Side-chain changes in an antibody Fv against a PAAR domain-containing protein

The target was a PAAR domain-containing protein from Betaproteobacteria: MAQRPVIRKGDTTSHGGVVVTGDETVVIFGQPMARVGDQVTCPRCNGTHVIVEGIETTGSDRKTALEGMKTSCGATLIASQRFYQLG

The starting Fv, with VH and VL each numbered sequentially: VH: QVQLVQSGAEVKKPGASVKVSCKASGYTFIKAAINWVRQATGQGLEWMGGMLPRHEVTGYAQKFQGRVTMTTNTAISTAYMELSSLRSEDTAVYYCVRAVRVRVGGKVRYWYDPWGQGTLVTVSS VL: QSVLTQPPSASGTPGQRVTISCSGSSSNIGSNGASWYQQLPGTAPKLLIYSDNQRPSGVPDRFSGSKSGTSASLAIGGLQSEDEADYYCAATSDGSGLLLVFGGGTRLTVL

All structures and binding effects described here were predicted by computation, not measured.

The first candidate, VL Asp94→Leu, was predicted to impair binding severely. In CDR-L3, the aspartate had rested against target Phe29 and Tyr84 and hydrogen-bonded to the tyrosine. Leucine is similar in size but has no polar side-chain atoms, and the complex could no longer be modelled reliably, suggesting that the hydrogen bond mattered. The starting design remained the parent, the best design so far.

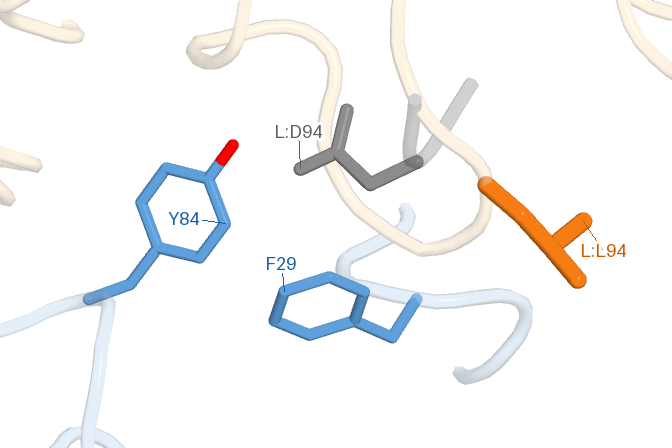
VL Asp94→Leu on the parent's pose beside target Phe29 and Tyr84, with the old side chain gray, the new one orange and the target blue. Each close-up shows one of several predicted models, with close polar atoms joined by dashes; the discussion ignores those that don't recur across predictions.

With VH His55→Tyr, computed binding went up. This CDR-H2 histidine had touched target Val26 and Met33. Tyrosine kept both, extended to Arg35 and Ser60, and lay against Asp23 while hydrogen-bonding to it. VH Leu52 also met target Ile28, although VH Arg54 lost hold of target Gly59. A longer aromatic side chain with a polar tip seemed to suit this hydrophobic patch with charged neighbors. The candidate became the parent.

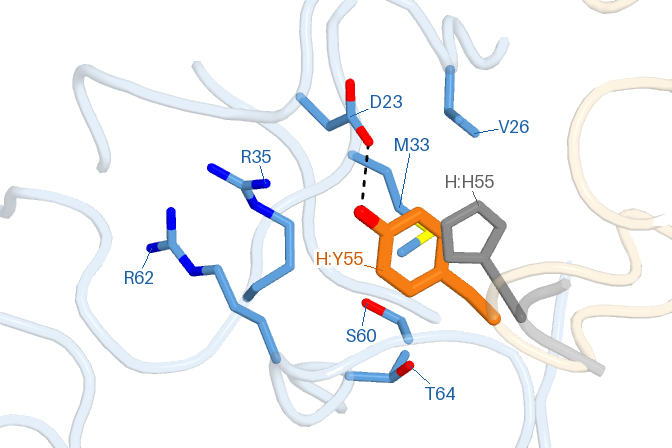
VH His55→Tyr among target Asp23, Val26, Met33, Arg35 and Ser60.

Combining VH Tyr55→Phe with VL Asp94→Tyr, Ser96→Thr and Leu99→Glu gave a large predicted loss. Phenylalanine lacked the hydroxyl for bonding to target Asp23, the changes at VL 94 and 96 altered both hydrogen-bond partners of target Tyr84, and glutamate put a charge where leucine had met target Phe29 and Phe83. No dependable binding arrangement emerged, and the blame could not be assigned to one change.

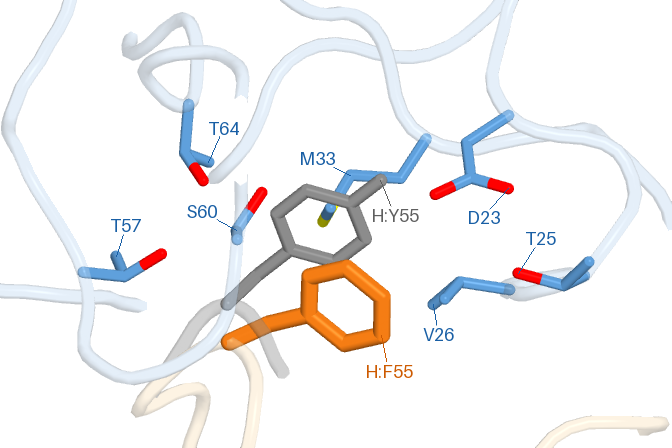
VH Tyr55→Phe near target Asp23, Val26 and Met33.

VL Leu98→Arg ranked far lower than the parent. Leucine had lain against the ring of target Tyr84, whereas the arginine candidate had no trustworthy pose. A long, charged side chain was probably a poor substitute for that compact hydrophobic contact.

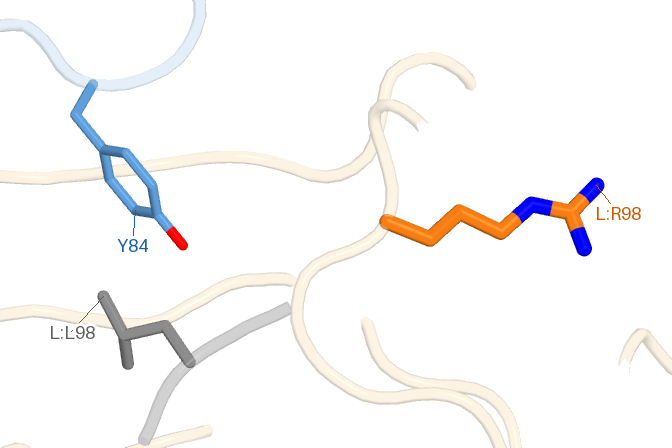
VL Leu98→Arg on the parent's pose beside target Tyr84.

Computed binding fell sharply when VH Thr58→Asn and Arg101→Lys were combined with VL Gly95→Ser and Leu98→Tyr. VH Thr58 had hydrogen-bonded to target Gln3 and, backbone to backbone, to Gln85, while VL Leu98 had supported target Tyr84. The other two residues had only grazed the target. Disturbing the firmer contacts was a plausible cause, but the new pose was uncertain and the effects were inseparable.

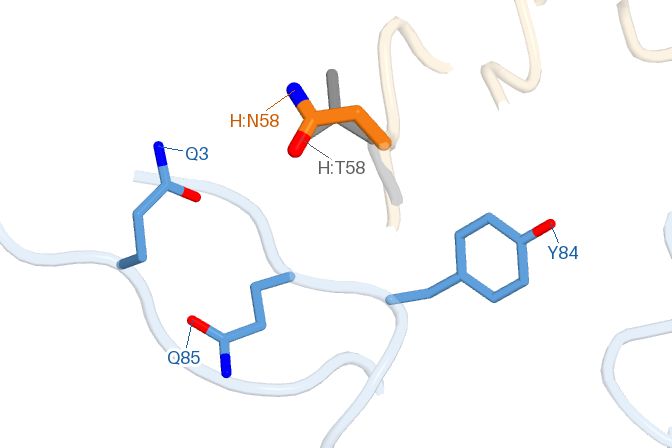
VH Thr58→Asn near target Gln3, Tyr84 and Gln85.

A candidate carrying VH Ile30→Thr, Pro53→Ile, Lys107→Glu and Trp111→Arg was predicted to boost binding greatly. Threonine kept the contact with target Gly59, position 53 lost its faint touch on that residue, and positions 107 and 111 made no consistent target contact before or after. The one addition was a hydrogen bond from VH Arg54 to target Thr25, which hardly explained so large an effect. Loop shape may have shifted, but no single change could be credited. All four passed into the new parent.

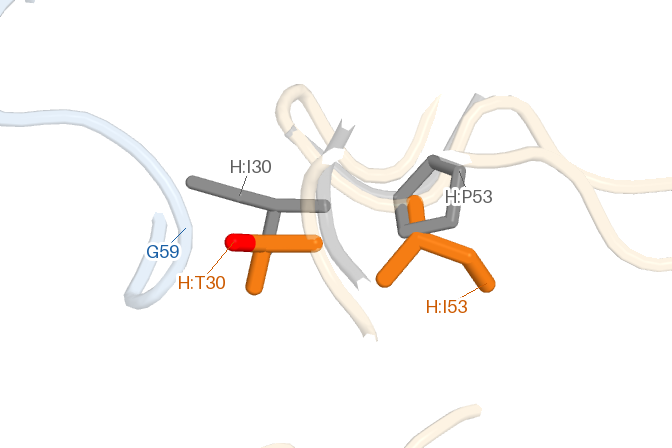
VH Ile30→Thr and Pro53→Ile near target Gly59.

VH Glu56→Val was predicted to diminish binding. Glutamate had lain against target Thr57 and hydrogen-bonded to both the side chain and backbone of target Thr58. Valine kept the Thr57 contact, reached target Leu86 and formed a backbone bond with target Gly87. Its neighbors rearranged, with VH Ile53 and Arg54 bonding to target Thr58 while three other contacts disappeared. The exchange apparently did not make up for the missing carboxylate.

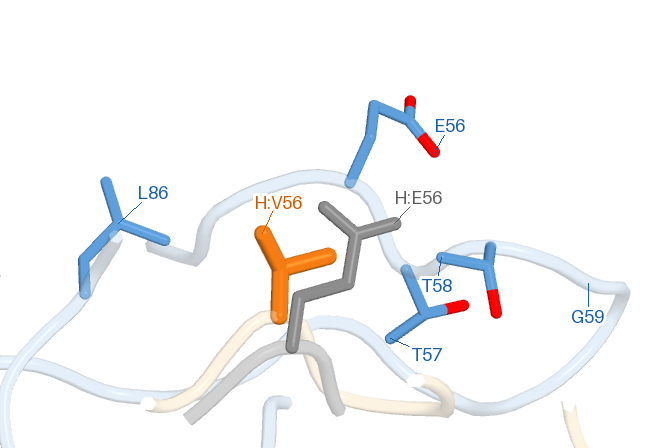
VH Glu56→Val beside target Thr57, Thr58 and Leu86.

For VH Glu56→Gly, the predicted loss was large. Glycine gave up all of glutamate's contacts and only brushed target Leu86. VH Arg54 traded its backbone bond with target Thr57 for one with target Gly59, and VH Tyr55 no longer rested on target Asp23. Comparison with valine suggested that side-chain bulk helped here, and perhaps that glycine made the loop too flexible.

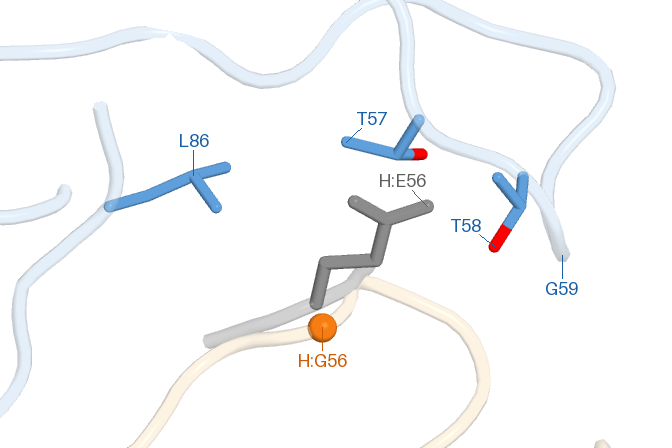
VH Glu56→Gly near target Thr57, Thr58 and Leu86.

VH Val57→Ser, together with VL Asp94→Ser, Ser96→Leu and Leu98→Phe, ranked far lower. All four original residues had contacted target Tyr84, two through hydrogen bonds, and VL Asp94 had also bonded to the backbone of target Phe29. Replacing so much of the tyrosine's surroundings at once may explain why no reliable pose was found, though the individual effects remained unknown.

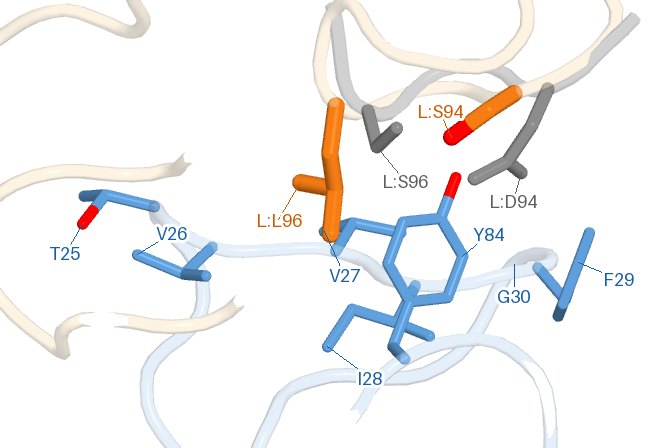
VL Asp94→Ser and Ser96→Leu on the parent's pose near target Phe29 and Tyr84.

VH Thr58→Arg sent computed binding steeply down. The backbone bond with target Gln85 survived, but the hydrogen bond to target Gln3 vanished and arginine added nothing in return. A short polar side chain appeared better matched to this spot than a long, charged one.

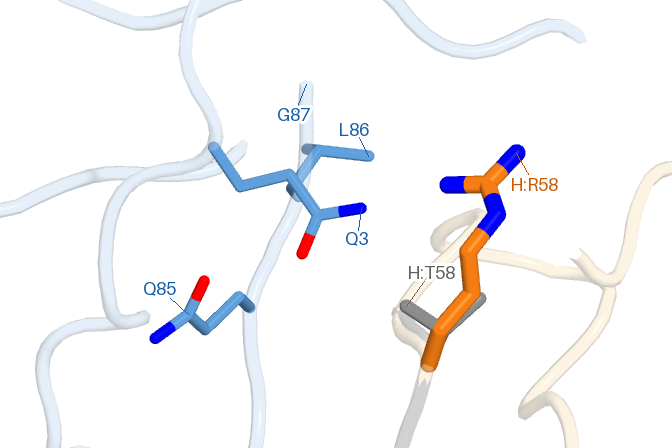
VH Thr58→Arg near target Gln3 and Gln85.

VH Val57→Ala left predicted binding about the same. Valine had touched target Val6 and Tyr84, whereas alanine touched Met33. VH Tyr55 gained hydrogen bonds to target Arg35 and Thr64, while VH Thr58 lost its bond to target Gln3. These shifts may have balanced out, and the parent kept its valine.

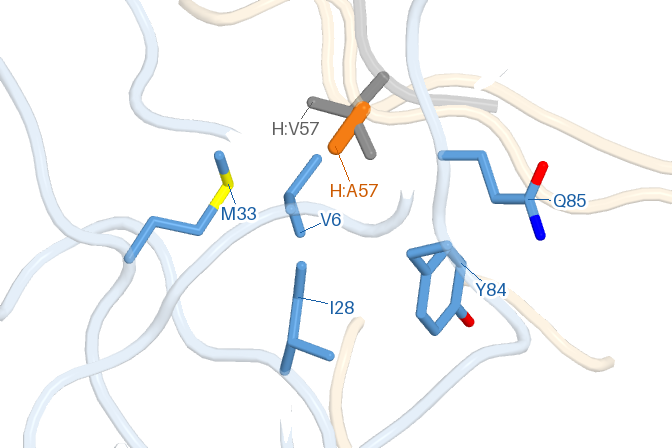
VH Val57→Ala among target Val6, Met33 and Tyr84.

A large predicted loss followed VH Gly59→Arg. Glycine had been just within reach of target Phe83. Arginine instead contacted target Val26 and bonded to the backbone of target Gly59, with the Fv in a different pose. The likely reading was that the original arrangement had no room for so large a side chain.

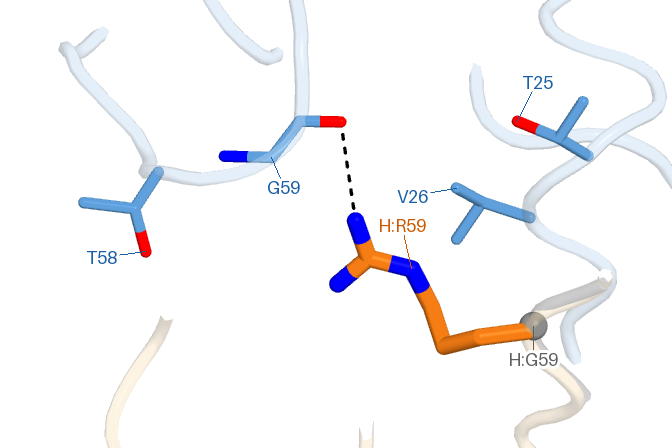
VH Gly59→Arg near target Val26 and Gly59, with the parent overlaid on the new pose.

VH Arg101→Leu was predicted to impair binding markedly. This CDR-H3 arginine had only skimmed target Glu24 and Thr25, while leucine settled against Val27. CDR-H2 gained a few contacts, but VH Thr58 lost its bonds to target Gln3 and Gln85, and framework VH Thr74 lost its bond to target Thr58. The new hydrophobic contact may have shifted the Fv at the expense of those hydrogen bonds.

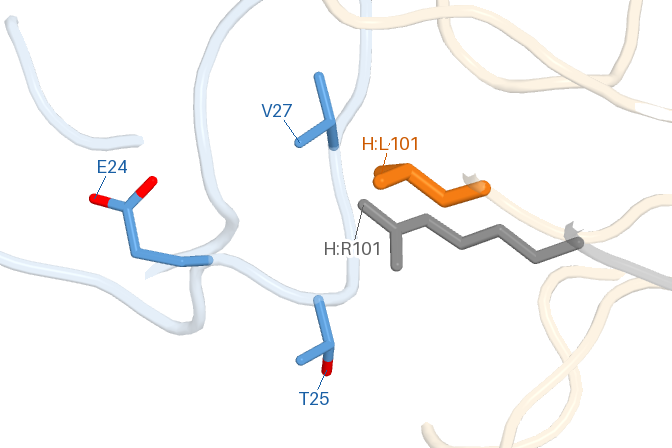
VH Arg101→Leu beside target Glu24, Thr25 and Val27.

With VH Arg54→Lys, computed binding was essentially unchanged. Lysine preserved the salt bridge with target Asp23, the backbone bond to target Thr57 and the contact with target Ser60, losing only the hydrogen bond to Thr25. Positive charge with a long reach therefore seemed more important than that bond. The parent retained arginine.

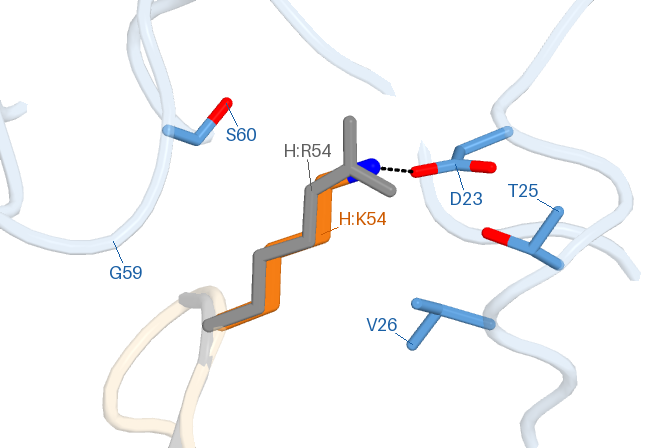
VH Arg54→Lys near target Asp23, Thr25 and Ser60.

VL Gly95→Asn brought a predicted gain. Both residues made only glancing contact with target Val27, so the contacts did not explain the result. Asparagine can adopt some of glycine's turn conformations with less flexibility, and might have steadied CDR-L3. This candidate became the parent.

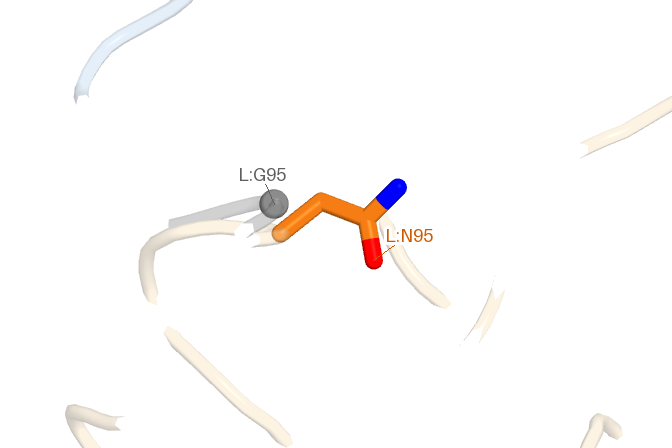
Close-up of VL Gly95→Asn.

VL Leu98→Gln ranked far lower. A polar amide replaced the leucine against target Tyr84 and, as with arginine, no credible pose was obtained. Since glutamine is uncharged, the shared problem was probably the loss of leucine's hydrophobic surface and shape.

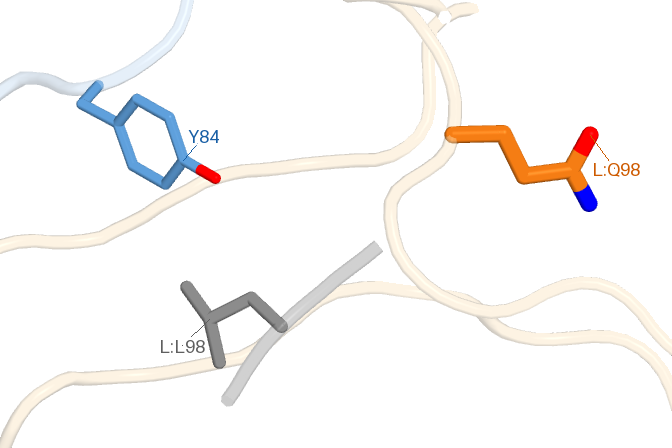
VL Leu98→Gln on the parent's pose beside target Tyr84.

The best design overall carried VH Ile30→Thr, Pro53→Ile, His55→Tyr, Lys107→Glu and Trp111→Arg, plus VL Gly95→Asn. It ranked far higher than the start, and its interface was modelled with confidence.

Its sequence was: VH: QVQLVQSGAEVKKPGASVKVSCKASGYTFTKAAINWVRQATGQGLEWMGGMLIRYEVTGYAQKFQGRVTMTTNTAISTAYMELSSLRSEDTAVYYCVRAVRVRVGGEVRYRYDPWGQGTLVTVSS VL: QSVLTQPPSASGTPGQRVTISCSGSSSNIGSNGASWYQQLPGTAPKLLIYSDNQRPSGVPDRFSGSKSGTSASLAIGGLQSEDEADYYCAATSDNSGLLLVFGGGTRLTVL

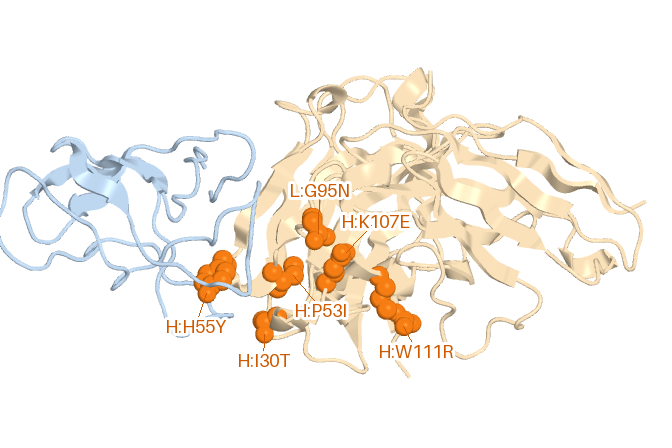
The final complex, with the target pale blue, the Fv pale orange and the side chains that differ from the start as orange spheres.

The predictions favored an interface carried mainly by CDR-H2 and CDR-L3. In VH, they favored a long positive side chain at 54 for target Asp23, and tyrosine at 55 to cover target Val26 and Met33 while bonding to Asp23. Glutamate did best at 56, although only its contact with target Thr57 persisted in the final model. Position 57 accepted valine or alanine, 58 favored threonine facing target Gln3 and Gln85, and 59 favored staying small.

In VL, the predictions favored surrounding the target's aromatic residues with both polar and hydrophobic partners: Asp94 and Ser96 bonding to target Tyr84, Leu98 resting against it, and Leu99 meeting target Phe29 and Phe83, the latter shared with VH Trp47. Ser96 and Leu99 were changed only in combinations, so their roles were less certain. Asparagine was preferred to glycine at 95.

The changes to avoid, on these predictions, were leucine at VL 94, polar or charged replacements at VL 98, valine or glycine at VH 56, arginine at VH 58 or 59, and leucine at VH 101.